# Reading the interface between a minibinder and an acylphosphatase

The target is the acylphosphatase of Lactovum miscens: MGTLYQFLRFFKKNSHLKLILDGHLEKTTKSNEDSSSTIFQEHQGGLTMSKVKIVITGKVQGVGFRYNTLMIAKNLGVYGRVWNNPDGTVSIQAQSDDQTLFNFQKRIREGNHWIRVNYLDVEPDNFEDFHDFKIIN

The starting design is a minibinder of 69 residues: MTQKEMKVLFLSFLPQLTDEGMEEFRRILKEDIPPGDAREAMLSLAPYFEAPKMRRKFEELIERVAAQQ

The site has several parts. The target's N-terminal helix presents Leu4, Phe7, Leu8 and Phe11, another helix carries Asp98, Phe102, Gln105 and Arg109, and a strand runs from Asn118 to Pro124. The binder has four helices, the first of which reaches all three surfaces.

All structures and outcomes here come from computation, and none from experiment. Each candidate makes one substitution in the parent sequence, meaning the best design so far.

## Helix 1 and the target's strands and Asp98

Which is predicted to bind more strongly, Val8→Leu or the parent sequence? Neither; they look equivalent. In binder helix 1, Val8 only grazes the target's Ser50, Val52 and Pro124. The longer leucine rests against all three, but the closer fit brings no evident benefit, and valine stays.

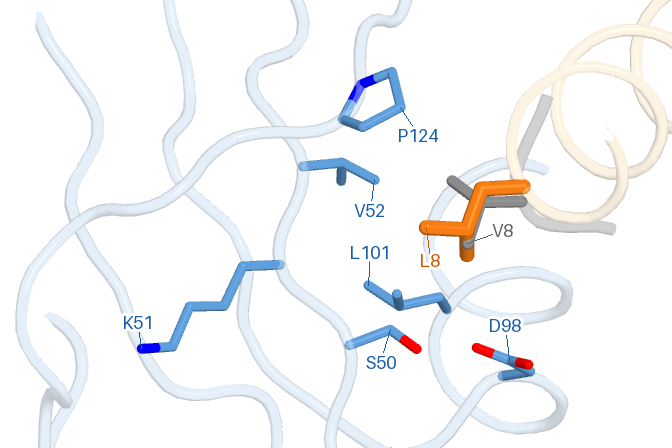
Val8→Leu is shown with the old side chain in gray, the new one in orange and target residues, including Ser50, Val52 and Pro124, in blue. The close-ups each come from a single predicted structure, whose polar contacts are dashed; the text goes by what most predictions agree on, which may be fewer bonds.

What does Ser12→Phe do to binding strength? Predicted strength decreases. Ser12, a turn further along, touches the target's Val122. Phenylalanine also reaches Val52, Glu123 and Pro124, while the binder's Leu9 loses Pro124. The ring may be gaining its contacts at a neighbour's expense, and it is not kept.

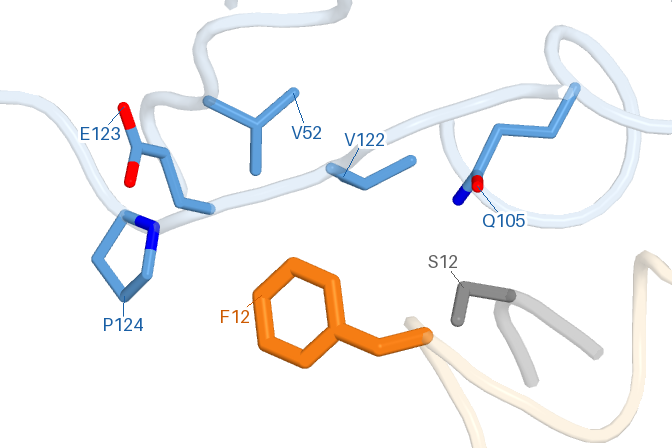
Ser12→Phe is shown with target residues Val52, Gln105, Val122, Glu123 and Pro124.

Suppose Lys7→Glu were present: would this be a poorer binder? Yes, a poorer one by prediction. Lys7 lies against the target's Phe10 and forms a salt bridge with its Asp98. Glutamate would plausibly repel that aspartate, but this candidate cannot be placed reliably on the target, so its contacts are unknown. Lysine remains.

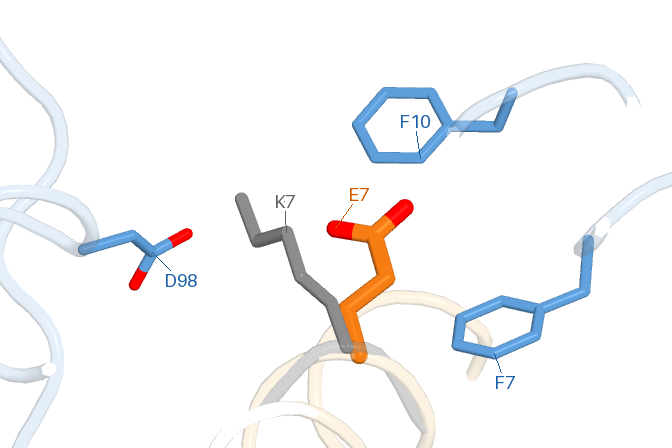
Lys7→Glu is shown with target residues Phe7, Phe10 and Asp98.

## The target's N-terminal helix

Consider Gln68→His: does binding drop? No, it is predicted to hold steady. Gln68, in the binder's tail, hardly reaches the target's Thr3. Histidine settles against it and hydrogen bonds through both backbone and side chain. Such bonds near a chain end may do little more than replace bonds to water, and the parent sequence stands.

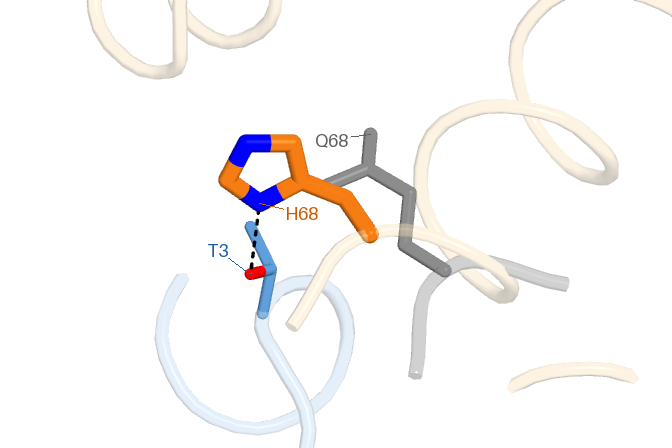
Gln68→His is shown beside target residue Thr3.

How does Ala38→Tyr rank against the parent sequence? The parent is predicted to bind more strongly and is retained. Ala38, in binder helix 3, fits against the target's Leu4 and Tyr5. Tyrosine adds the target's Leu8, but the binder's Leu29 loses contact with Phe11. Perhaps the bulky ring disturbs a close approach that alanine allows.

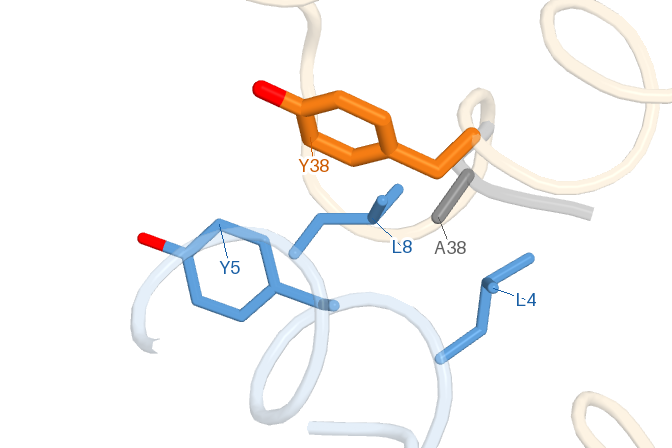
Ala38→Tyr is shown with target residues Leu4, Tyr5 and Leu8.

## Arg109 and the aromatic patches

What is the impact of Glu50→Arg? Computed binding strength is essentially unaffected. Glu50, in a binder loop, only brushes the target's Arg109, and arginine puts a positive charge near that positive side chain. A loop residue may have enough freedom to soften the repulsion. Glutamate stays.

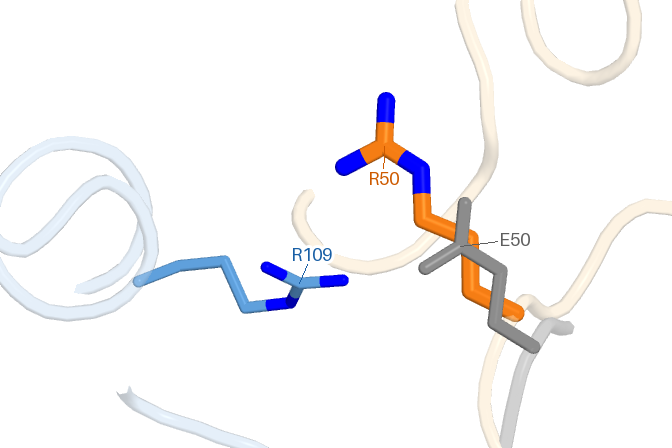
Glu50→Arg is shown beside target residue Arg109.

Would Leu11→Met make a poorer binder? No, it is expected to be about as good as before. In helix 1, Leu11 touches the target's Phe11, Leu17 and Asp98. Methionine keeps the first two and trades Asp98 for Phe102. Either hydrophobic side chain seems to serve, so leucine remains.

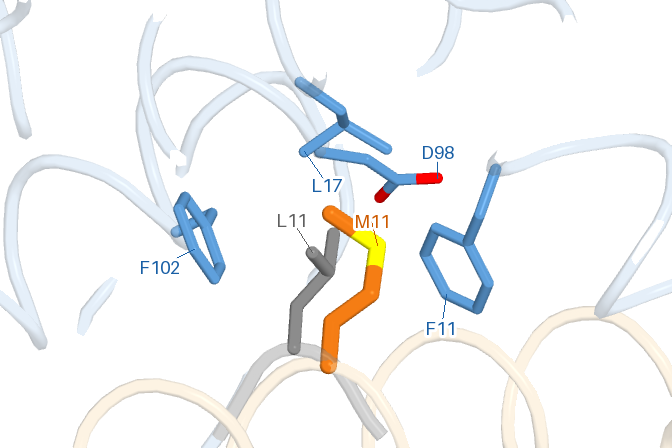
Leu11→Met is shown with target residues Phe11, Leu17, Asp98 and Phe102.

Now judge Pro15→Leu: does binding drop? No, predicted binding climbs. Pro15 contacts the target's Phe102, Gln105 and Lys106. Leucine keeps these and adds a backbone hydrogen bond to Arg109. Proline tends to distort helices, so replacing it may let helix 1 sit better. Elsewhere on that helix, Lys4 takes over from Lys7 in the salt bridge to the target's Asp98. Leu15 joins the parent sequence.

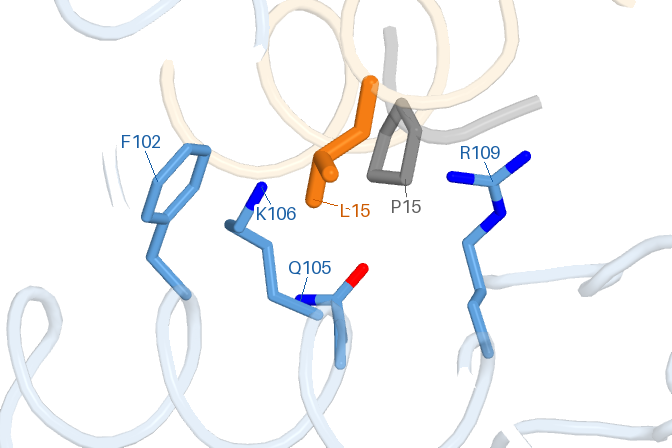
Pro15→Leu is shown with target residues Phe102, Gln105, Lys106 and Arg109.

Which should bind more strongly, Gln3→Trp or this updated parent? The candidate appears stronger in the prediction. Near the start of helix 1, Gln3 hydrogen bonds to the target's Gln6. Tryptophan gives up that bond and lies across Thr3, Gln6, Phe7 and Phe10, where its broad ring probably suits the target's two phenylalanines. Trp3 is carried forward.

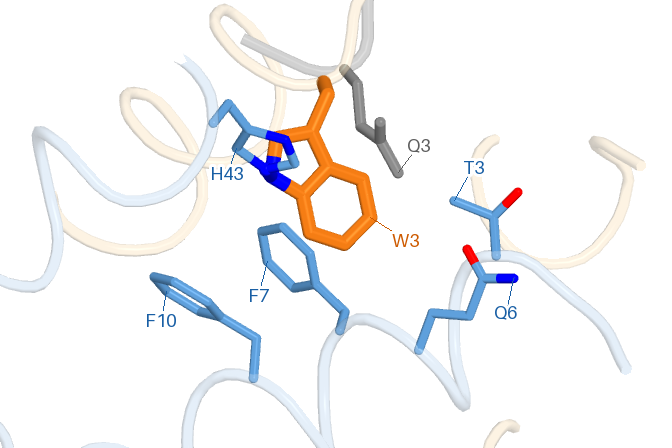
Gln3→Trp is shown with target residues including Thr3, Gln6, Phe7 and Phe10.

With Trp3 in place, what does the reversal Leu15→Pro do? Predicted binding strength decreases sharply. Proline still touches the target's Phe102, Gln105 and Lys106, but loses leucine's packing and backbone hydrogen bond with Arg109. The binder's Lys4 also lets go of the target's Thr48, Ser50 and Asp98. This again suggests that position 15 affects the seating of the whole helix, and leucine stays.

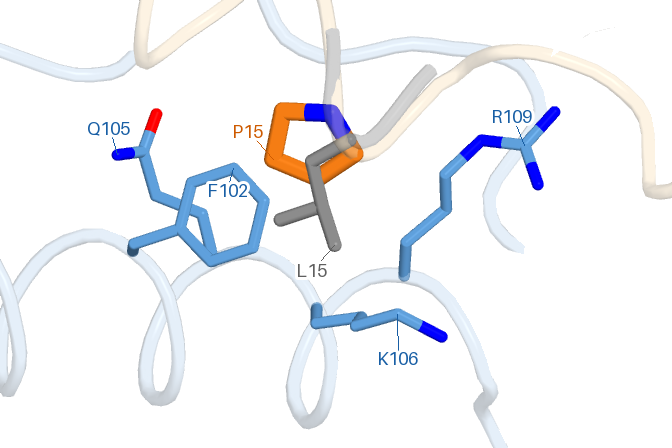
Leu15→Pro is shown with target residues Phe102, Gln105, Lys106 and Arg109.

## The strand from Asn118 to Pro124

Suppose helix 1 carried Leu9→Phe: would binding be poorer? Yes, it is predicted to be far poorer. Leu9 spans the target's Val122, Glu123 and Pro124. Phenylalanine loses Val122, and the binder's Lys4 again loses its partners. The rigid ring probably fits this strand less well than branched leucine, which is retained.

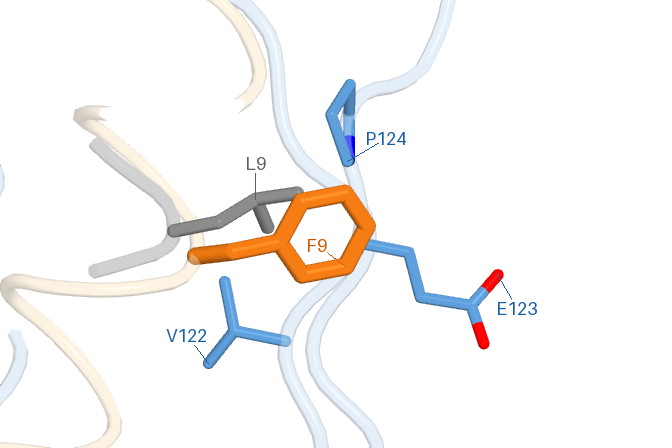
Leu9→Phe is shown with target residues Val122, Glu123 and Pro124.

Take Ser12→Asn: does binding drop? Yes, computed binding drops steeply. In the current parent sequence, Ser12 touches the target's Val122 and hydrogen bonds to Gln105. Asparagine keeps Val122 but bonds to the backbone of Leu120 instead, and the binder's Leu15 loses Gln105 too. Together with the phenylalanine candidate, this suggests a space suited to a small side chain. Serine stays.

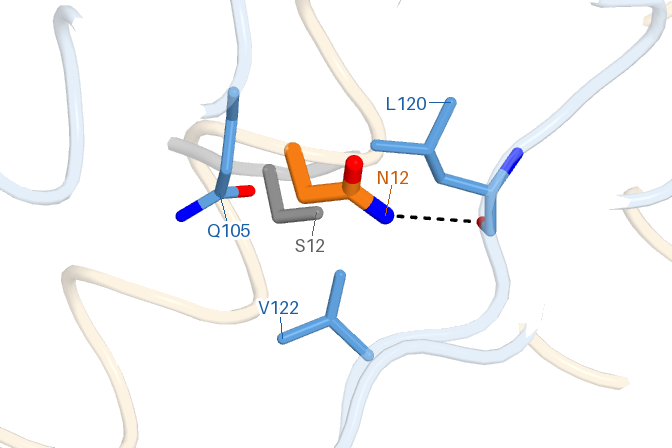
Ser12→Asn is shown with target residues Gln105, Leu120 and Val122.

Between Lys57→Tyr and the parent sequence, which ranks higher? The parent is predicted to bind far more strongly. From binder helix 4, Lys57 forms salt bridges with the target's Asp121 and Glu123. Tyrosine still touches Asp121 but makes neither bridge, and the binder's Lys53 loses its own bridge to Asp121. This acidic stretch appears to need a positive partner, so lysine remains.

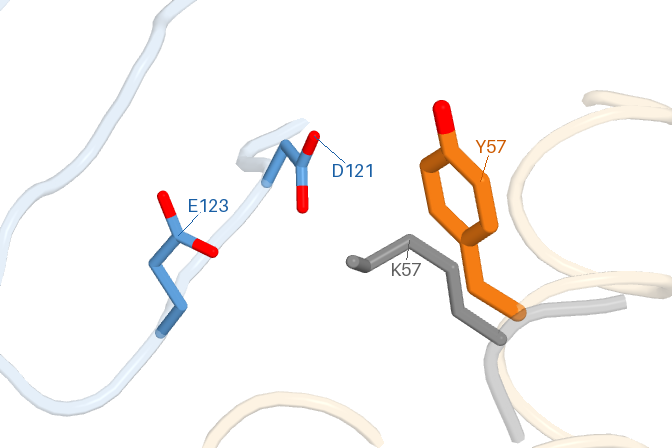
Lys57→Tyr is shown with target residues Asp121 and Glu123.

How does Ala51→Tyr affect binding strength? Predicted strength increases. Ala51, in the loop before binder helix 4, touches only the target's Tyr119. Tyrosine keeps that contact and extends to Asn118, adding both packing and a hydrogen bond, which likely explains the gain. Tyr51 enters the parent sequence.

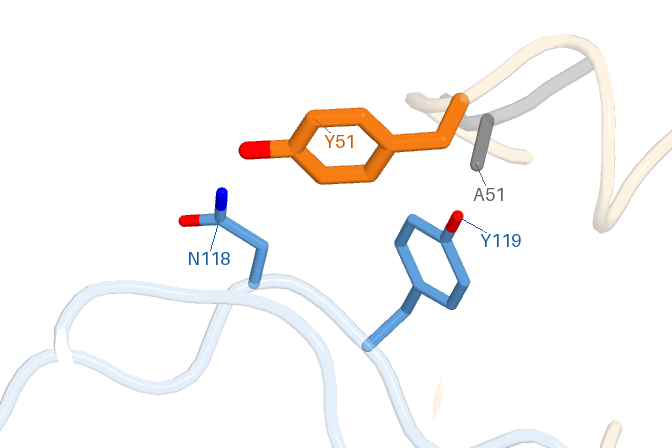
Ala51→Tyr is shown with target residues Asn118 and Tyr119.

## Binder helices 3 and 4 and their connecting loop

If Met42→Leu were present, would the binder be poorer? No, its modelled binding is about as good as before. Met42, in helix 3, meets the target's Phe7 and Leu8, whereas leucine meets Leu4 and Leu8. One hydrophobic contact seems to stand in for another, and methionine is kept.

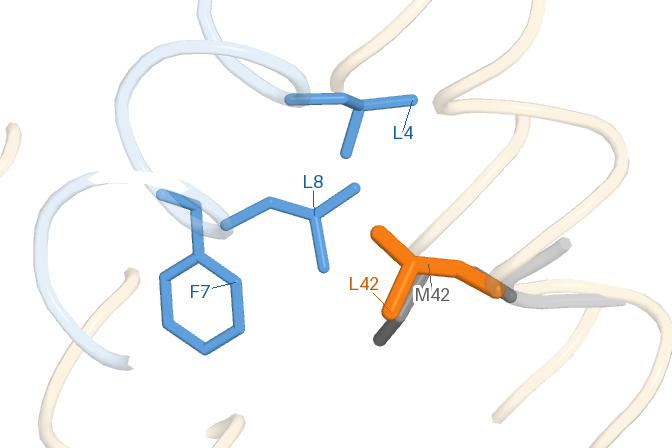
Met42→Leu is shown with target residues Leu4, Phe7 and Leu8.

Judge Tyr51→Asn: does binding drop? Yes, predicted binding drops a long way. Asparagine still touches the target's Tyr119 but loses both the packing and the hydrogen bond with Asn118. It is capable of hydrogen bonding, yet like alanine it is probably too short to reach. Tyrosine stays.

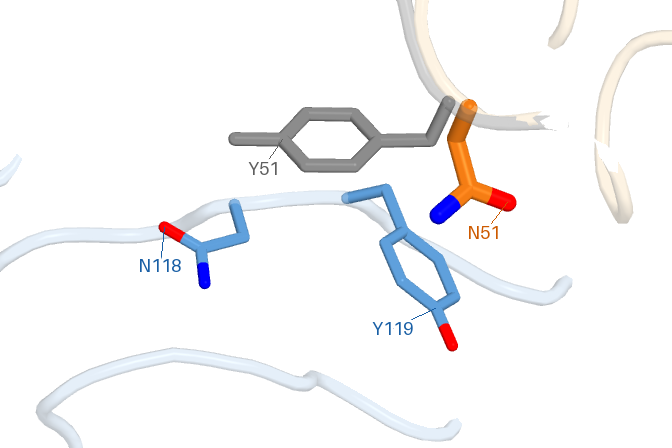
Tyr51→Asn is shown with target residues Asn118 and Tyr119.

Which is expected to bind more strongly, Ile62→Val or the parent sequence? Neither; they come out alike. Ile62, in helix 4, rests on the target's Leu4, which the shorter valine scarcely reaches. The binder's Lys4 also trades its bonds to the target's Ser50 and Asp98 for one to the Met49 backbone, so those bonds do not appear indispensable. Isoleucine remains.

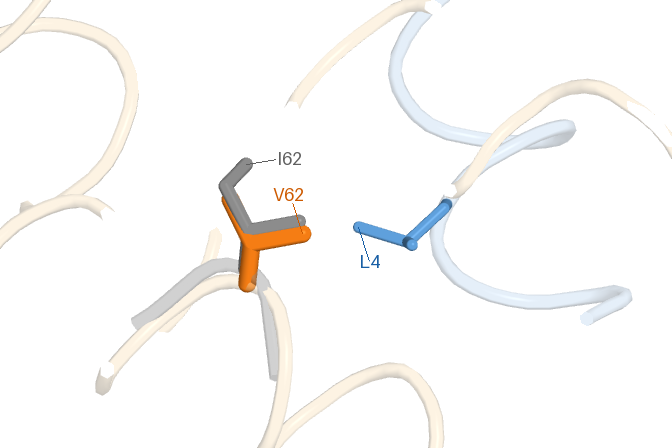
Ile62→Val is shown beside target residue Leu4.

## The interface as a whole

The best design carries Gln3→Trp/Pro15→Leu/Ala51→Tyr. It is predicted to bind far better than the starting design, and its interface is modelled with confidence.

Its sequence is: MTWKEMKVLFLSFLLQLTDEGMEEFRRILKEDIPPGDAREAMLSLAPYFEYPKMRRKFEELIERVAAQQ

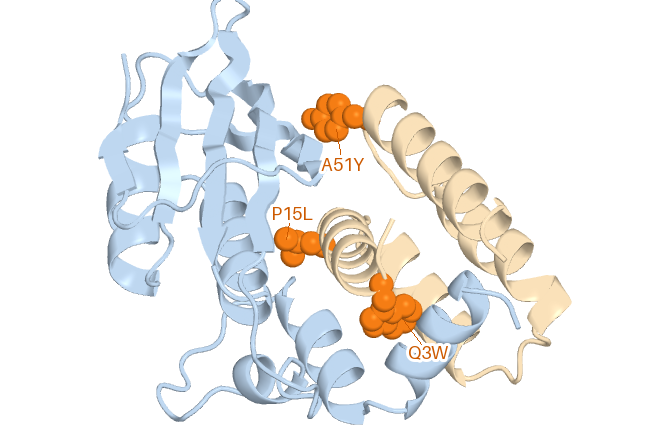
The final complex is shown with the target in pale blue, the binder in pale orange and the binder's Trp3, Leu15 and Tyr51 as orange spheres.

What, then, does this target want? Along binder helix 1, the predictions favor a broad aromatic ring at position 3 against the target's Phe7 and Phe10, and leucine at 9 against the strand. They favor a small serine at 12, between the target's Gln105 and Val122, and leucine at 15, beside its Phe102 and Arg109. Elsewhere they favor a long, hydrogen-bonding tyrosine at binder position 51 to reach the target's Asn118, and a positive charge at 57 to meet its Asp121 and Glu123. Binder positions 11, 42 and 62 tolerate the modest hydrophobic exchanges tried.

The predictions argue against proline at binder position 15, a negative charge at 7, a short side chain at 51, asparagine at 12, and aromatic rings at 9, 12, 38 or 57. They favor added bulk only at particular sites, so a longer list of contacts is not enough reason to choose a substitution.